# Mutations at the interface between a nanobody and a Lutzomyia longipalpis globin

A helical lysine stands out at this site on the globin domain-containing protein of Lutzomyia longipalpis, because all three CDR loops of the starting nanobody reach it. All structures are computed, and each change in binding reflects a model's assessment of the interface, not a measurement.

Target sequence: MPGLTPEQIEIVKSTWQLVAKAPEDAGEAILMRFFEKFPDNQKYFPFRNVPRENLKGSVMFRSHAGRVVAVFQKAVDAFNTADPVATLVEIWTEIARTHFRRQIKQKSFDELKEVVLEILTAACNLDEVQQTAWAVTLDTIFGIISKELANLAESSQ

Starting nanobody: QVQLQESGGGLVQPGGSLRLSCAASGSTSGILFTGWYRQDPGKGRELVALIMHNGVIMYAGSVKGRFTISRDNAKNTVYLEMSSLKPEDTAVYYCNAYEVDGGVPTSQFWGQGTQVTVSS

In silico complex, binder last:
Amino acid sequence: MPGLTPEQIEIVKSTWQLVAKAPEDAGEAILMRFFEKFPDNQKYFPFRNVPRENLKGSVMFRSHAGRVVAVFQKAVDAFNTADPVATLVEIWTEIARTHFRRQIKQKSFDELKEVVLEILTAACNLDEVQQTAWAVTLDTIFGIISKELANLAESSQ
Amino acid sequence: QVQLQESGGGLVQPGGSLRLSCAASGSTSGILFTGWYRQDPGKGRELVALIMHNGVIMYAGSVKGRFTISRDNAKNTVYLEMSSLKPEDTAVYYCNAYEVDGGVPTSQFWGQGTQVTVSS
């Protein structure tokens, strides 16, 4: 798999700006698709008992959706720091740790990765080159998560 | 903790090739990235290439197409194949490992450095 190039980083930063204009809308799209394709995941959220048709537009759901996008915003912002790799590792190992404590497993992250790429592709009208840039970026992010989850699982045995 | 041992540096003419090796030992199960940075005197360390545990690779733009990073998991060793070397590639090259260790802060480990000199 080709690595993440400076050209791909610029693609990620520039295409992300479309999401950044309306983060709650993007976050709602991600979470709604996530629950549509993978409904068991709703149980991990405060709105676990709210029917999906009643989620969109609610204050609680939009607030949570915005926080999901804010985490990805921090990841995109990491490319502007002095040490992007260190910054990404700090962000995504903490995400892995908090979710591990809630017993959220690797499968849910694999499912989310698929949905995020799908929604970004649609929301940003990504062409094939741009989709590849995002796929490698998401592989980097979710690779950090998967490694920390595996380490946590070994330590807890 | 992780211990890193670099080898393969030296003096080479412009256009030449070198292969750097970085052997990792100790508690290596938590290694997320392994790779190479380089440093000119009086400057900070610059990323050259990294390889992630899942195979994702990152290259600096200045070395793309000329350098190749690879890994031998059986030997816990990461390689940097450098070709078409230029005087600008002259630097001390440091192996770096980024480790995650479930429930503790992440750590970076560095080798001692190996000198690469590109000169006619």

Numbering is sequential along each chain, without an antibody scheme. The lysine is target Lys147. Nearby, the binder covers a hydrophobic patch formed by target Val85, Val89 and Ile144, and its CDR2 pairs with the backbone of the target's N-terminal loop. Each step mutates the current lead and is compared with it.

## Step 1: T106P

Following T106P, the nanobody is predicted to bind more tightly. In CDR3, Thr106 packs against target Val89, while the proline reaches both Val89 and Thr93. Binder Tyr98 also gains a hydrogen bond to target Asp83. The ring plausibly covers more of the helix while stiffening the loop. This variant becomes the current lead.

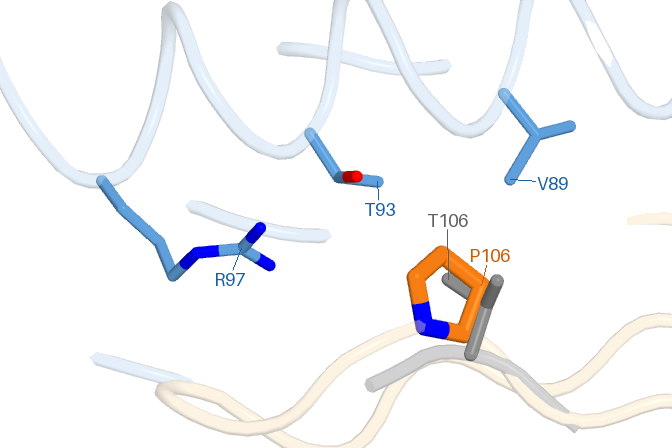
T106P beside target Val89, Thr93 and Arg97, with the old side chain gray, the new one orange and target residues blue. These views use one predicted model apiece and draw its polar contacts as dashes; a bond that most other predictions lack is treated as absent in the text.

## Step 2: G30L

Consider G30L, which tends to leave predicted binding alone. Gly30 in CDR1 only grazes target Lys147 and Asn151, whereas leucine rests against Asn151. Elsewhere, hydrogen bonds from binder Tyr98 to target Asp83 and from the binder Val104 backbone to target Arg97 disappear, perhaps offsetting the added contact. The lead is unchanged.

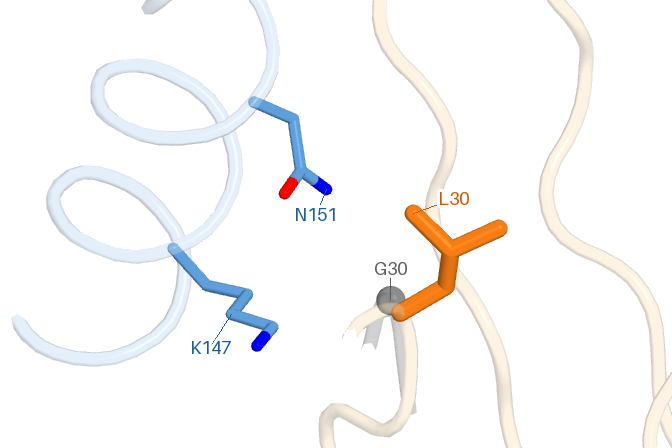
G30L with target Lys147 and Asn151.

## Step 3: I31Q+Y98F+G103S+V104Y

With I31Q+Y98F+G103S+V104Y, predicted affinity worsens sharply, and the model finds no reliable binding arrangement. In the lead, CDR1's Ile31 brushes target Lys147. In CDR3, Tyr98 lies against target Val85 and Ala86 and hydrogen-bonds to Asp83, while the backbones of Gly103 and Val104 bond to target Glu148 and Arg97, respectively. Removing the tyrosine hydroxyl or reshaping the loop could be costly, but the causes cannot be separated. The mutations are dropped.

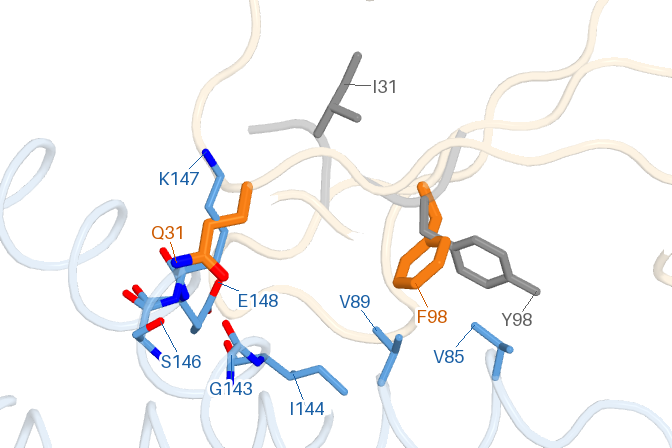
Y98F and I31Q laid onto the earlier design's pose, near target Val85, Val89, Ile144 and Lys147.

## Step 4: H53Y+V104G

H53Y+V104G seems to help binding in the model. Like the histidine, Tyr53 in CDR2 hydrogen-bonds to the backbone of target Gly143 and lies against Lys147, but it also packs onto Gly143 itself. Glycine leaves the helix surface open, which may suit a broader ring. In CDR3, Gly104 retains the backbone bond to target Arg97. Neither mutation is isolated, and both are carried forward.

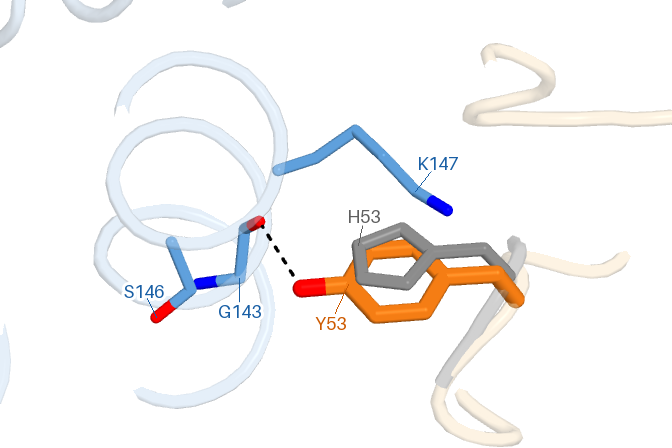
H53Y with target Gly143, Ser146 and Lys147.

## Step 5: F33L+V100L

Following F33L+V100L, the nanobody is expected to bind about as tightly as the current lead. Phe33 in CDR1 covers target Val85 and Val89, whereas leucine only skims Val85. In CDR3, Leu100 keeps valine's contacts with target Lys147, Glu148 and Asn151 and adds Thr93. Binder Leu32, Met52 and Met58 lose packing against target Val89, Ile144 and Val85, respectively. Gains and losses may balance, and the pair is not adopted here.

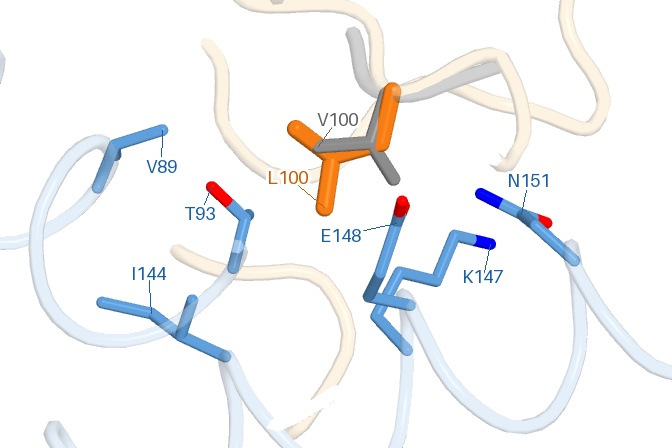
V100L among target Thr93, Lys147, Glu148 and Asn151.

## Step 6: G30L+Y53R

Consider G30L+Y53R, which greatly worsens predicted binding and leaves no dependable model of the complex. Gly30 has little contact to lose, and G30L alone is neutral in step 2, so suspicion falls on Y53R. It removes the ring lying on target Gly143 and Lys147 and puts a positive charge near that lysine, although this explanation remains an inference. The lead stands.

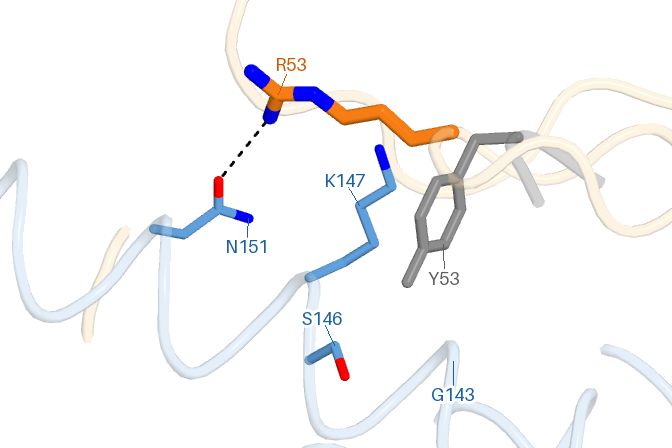
Y53R with target Gly143, Ser146, Lys147 and Asn151.

## Step 7: Y53W+N54Y

For Y53W+N54Y, predicted affinity falls steeply, and the binder cannot be placed with confidence. In the lead, CDR2's Tyr53 and Asn54 hydrogen-bond to the backbones of target Gly143 and Asp139, respectively. Two enlarged neighbors may crowd a turn that sits close to the helix, though either could be responsible. Neither is kept.

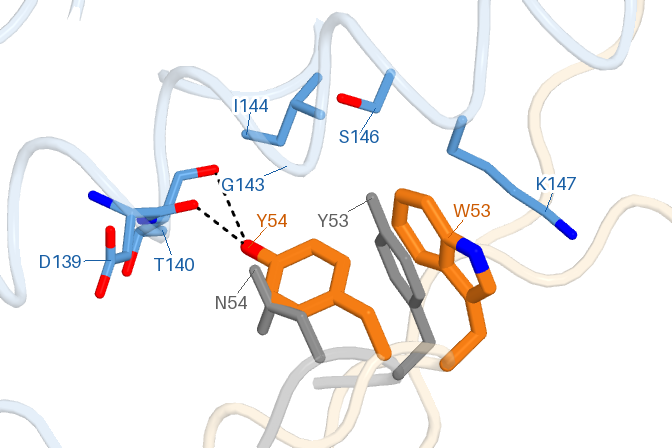
N54Y and Y53W along target Asp139, Thr140, Gly143 and Lys147.

## Step 8: I57T+D101R+S107E+Q108R

In the model, I57T+D101R+S107E+Q108R appears to strengthen binding. Ile57 in CDR2 pairs backbone to backbone with target Leu4, and threonine extends this pairing to Pro2. In CDR3, Gln108 has no stable contact, but arginine forms a salt bridge with target Asp83, which loses its bond to binder Tyr98. Binder residue 101 stays at the fringe of target Glu148 and Asn151, and residue 107 makes no lasting contact before or after. The new pairing and salt bridge are plausible contributors, and all four mutations enter the lead.

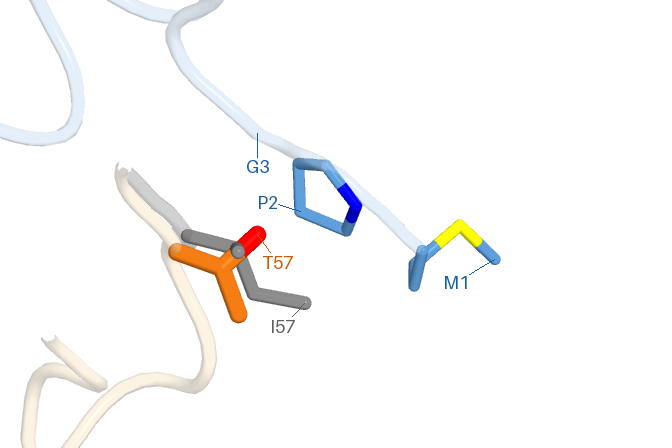
I57T beside target Met1, Pro2 and Gly3.

## Step 9: M52P

Following M52P, the nanobody is predicted to bind far less tightly, with no trustworthy placement on the target. Met52 in CDR2 spreads over target Thr140, Gly143 and Ile144. Proline probably lacks the reach to cover this surface and may also distort the loop that presents binder Tyr53. Methionine stays.

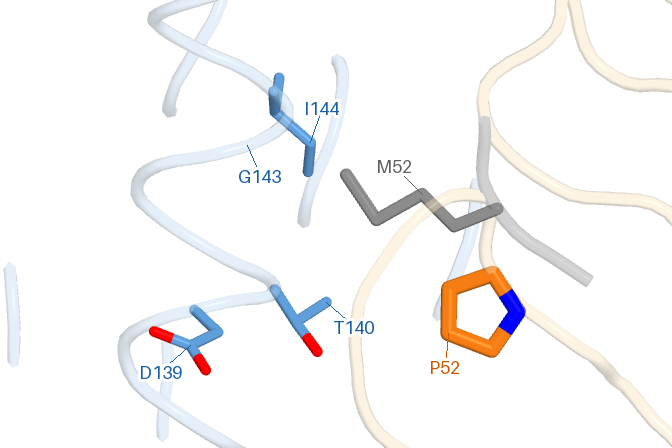
M52P with target Asp139, Thr140, Gly143 and Ile144.

## Step 10: G30N+F33L+Y59W+V100L

Consider G30N+F33L+Y59W+V100L, which tends to improve predicted binding. In CDR1, asparagine replaces a glycine that hardly meets the target and hydrogen-bonds to target Asn151, a natural partner for an amide. Leu33 keeps target Val85 but gives up Val89 and Ile144. In CDR3, Leu100 extends packing from target Asn151 to Lys147 and Glu148. Trp59 in CDR2, like the tyrosine, only skirts the target's N-terminal region.

Elsewhere, binder Val56 meets target Thr140 and Gly104 regains its backbone bond to target Arg97, while binder Asn54 and Met58 release target Asp139 and Val85. Because F33L+V100L is neutral in step 5, Asn30 is an attractive explanation, but it is not isolated and the background differs. All four are carried forward.

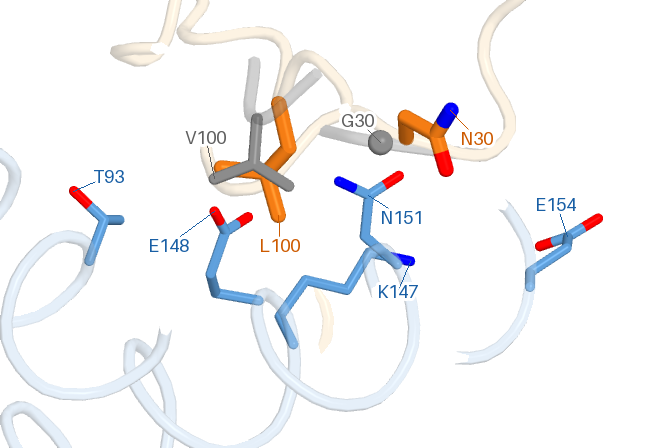
V100L and G30N near target Lys147, Glu148, Asn151 and Glu154.

## Step 11: G55V+G104D

With G55V+G104D, computed affinity drops substantially. Gly55 in CDR2 lightly touches target Met1 and Pro2, whereas valine makes no persistent contact. Asp104 in CDR3 keeps the backbone bond to target Arg97. However, binder Ser29, Asn30 and Tyr53 lose their hydrogen bonds to target Lys147, Asn151 and Gly143, respectively. These distant losses suggest that replacing one or both glycines alters loop shape or seating. The pair is set aside.

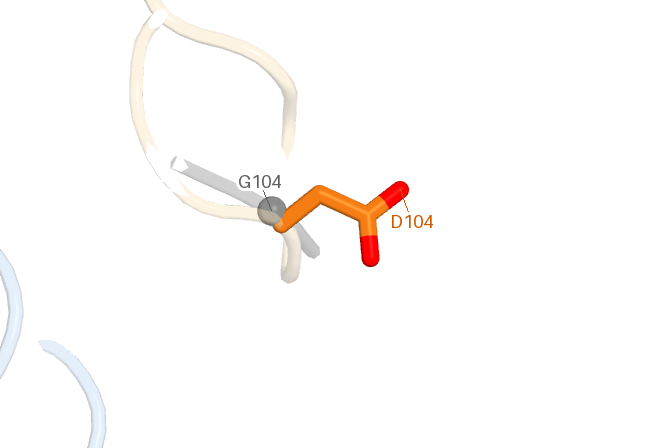
G104D, with no target residue close enough to be drawn.

## Step 12: N30G+M52L+R101D+R108Q

N30G+M52L+R101D+R108Q seems to hurt modelled binding badly. The returns to Gly30 and Gln108 remove the hydrogen bond to target Asn151 and the salt bridge to Asp83, while binder residue 101 remains peripheral. Leu52 holds target Thr140 but misses Gly143 and Ile144, consistent with a need for methionine's reach. Binder Val56 loses target Thr140, and Leu100 trades packing on target Asn151 for a backbone bond to it and contact with Thr93. No single loss can be blamed, and the lead is retained.

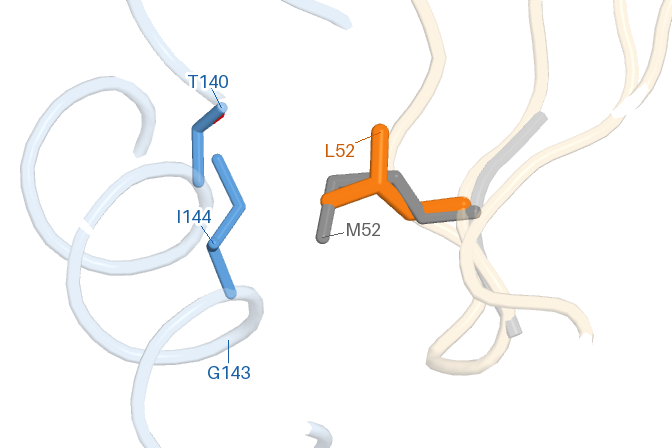
M52L with target Thr140, Gly143 and Ile144.

## Step 13: L32V

Following L32V, the nanobody is expected to bind much less tightly. Leu32 in CDR1 spans target Val89, Ile144 and Lys147, but the shorter valine misses Val89. Binder Val56 and Leu100 shift as in step 12, and binder Gly102 gains a backbone bond to target Glu148. Valine may underfill the hydrophobic patch. The Val89 contact alone is an incomplete explanation, since Leu32 loses it in step 5 without a net penalty. Leucine stays.

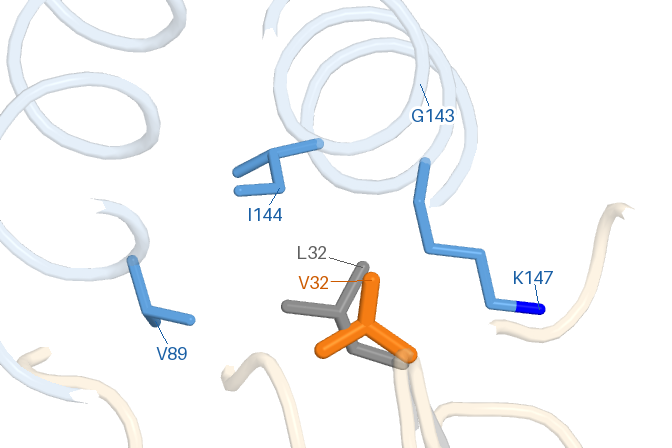
L32V among target Val89, Gly143, Ile144 and Lys147.

## Step 14: T57L

Consider T57L, which leaves predicted binding essentially unchanged. In CDR2, leucine preserves threonine's backbone pairing with target Pro2 and Leu4 and adds packing against Met1. The main chain appears to matter more here than the side chain. The lead keeps threonine.

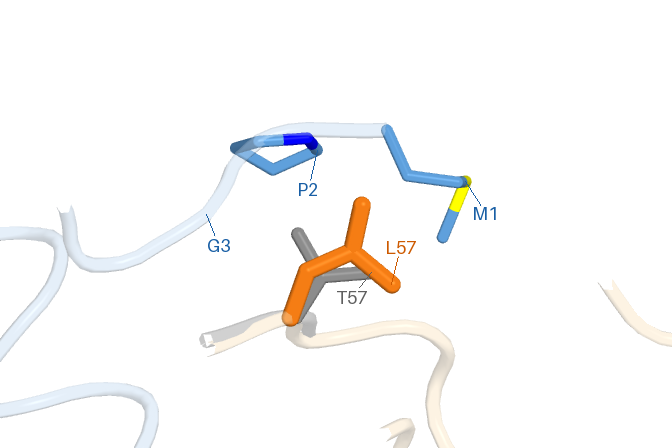
T57L beside target Met1, Pro2 and Gly3.

## Step 15: Y53F+R108S

For Y53F+R108S, predicted affinity worsens. Phe53 still lies on target Gly143 and Lys147 but lacks the hydroxyl that bonds to the Gly143 backbone. Ser108 cannot replace arginine's salt bridge to target Asp83. Either polar loss, or both, could explain the decline, and neither mutation is adopted.

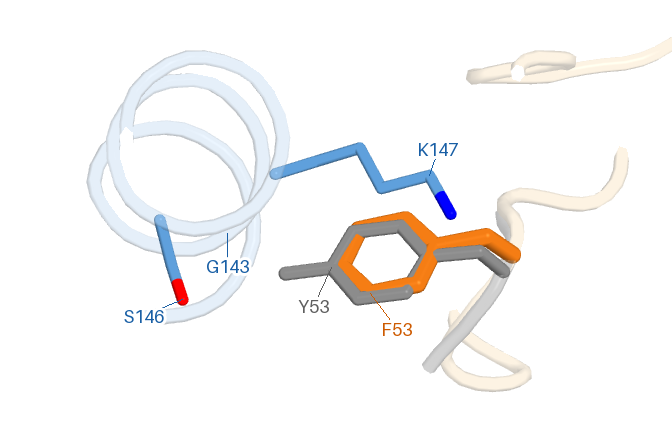
Y53F with target Gly143, Ser146 and Lys147.

## Step 16: L33W+Y53Q+G104S+R108S

In the model, L33W+Y53Q+G104S+R108S appears to weaken binding severely. Trp33 adds target Val89 to its Val85 contact, while neighboring binder Leu32 loses Val89. Gln53 keeps target Lys147 but neither covers nor bonds to Gly143. Ser104 and Ser108 give up the bond to target Arg97 and the salt bridge to Asp83, respectively.

Binder Asn30 and Val56 also lose their contacts, although Asn54, Met58 and Leu100 gain ones with target Asp139, Val85 and Thr93. The losses apparently dominate but cannot be ranked. The lead is unchanged.

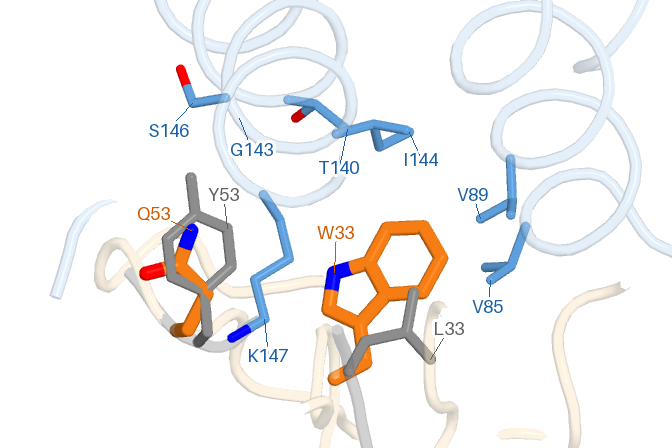
L33W and Y53Q near target Val85, Val89, Gly143 and Lys147.

## The resulting design

The best design is the lead from step 10, carrying G30N+F33L+H53Y+I57T+Y59W+V100L+D101R+V104G+T106P+S107E+Q108R. It is predicted to bind far better than the starting nanobody, and its interface is modelled with confidence.

Final sequence: QVQLQESGGGLVQPGGSLRLSCAASGSTSNILLTGWYRQDPGKGRELVALIMYNGVTMWAGSVKGRFTISRDNAKNTVYLEMSSLKPEDTAVYYCNAYELRGGGPPERFWGQGTQVTVSS

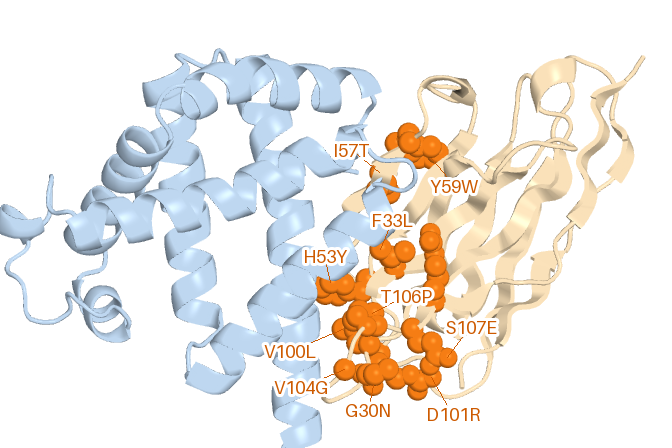
The whole final complex, with the target pale blue, the binder pale orange and side chains that differ from the start as orange spheres.

## What the target wants from a binder

The predictions favor hydrophobic side chains with enough reach at the center. Binder Leu32 spans target Val89, Ile144 and Lys147, Met52 covers Thr140, Gly143 and Ile144, and Pro106 lies on Val89 and Thr93. These positions have the clearest support, from single mutations. Binder Leu33, Leu47, Leu50 and Tyr98 cover the Val85, Ala86 and Val89 side of the target's patch.

Around this core, and with support only from combined mutations, the predictions favor matched polar partners: a tyrosine at binder position 53 that both packs on and bonds to target Gly143, an asparagine at 30 for target Asn151, and an arginine at 108 for target Asp83. Binder Leu100 packs along target Lys147, Glu148 and Asn151, and framework Lys64 pairs with target Glu7. Backbone bonds join binder residues 29, 57 and 104 to the target, with threonine and leucine about equally acceptable at 57.

The predictions disfavor valine at binder position 32 and proline at 52. Less certainly, they argue against leucine at 52, replacing Tyr53, enlarging both 53 and 54, removing Arg108, or substituting the glycines at 55 and 104.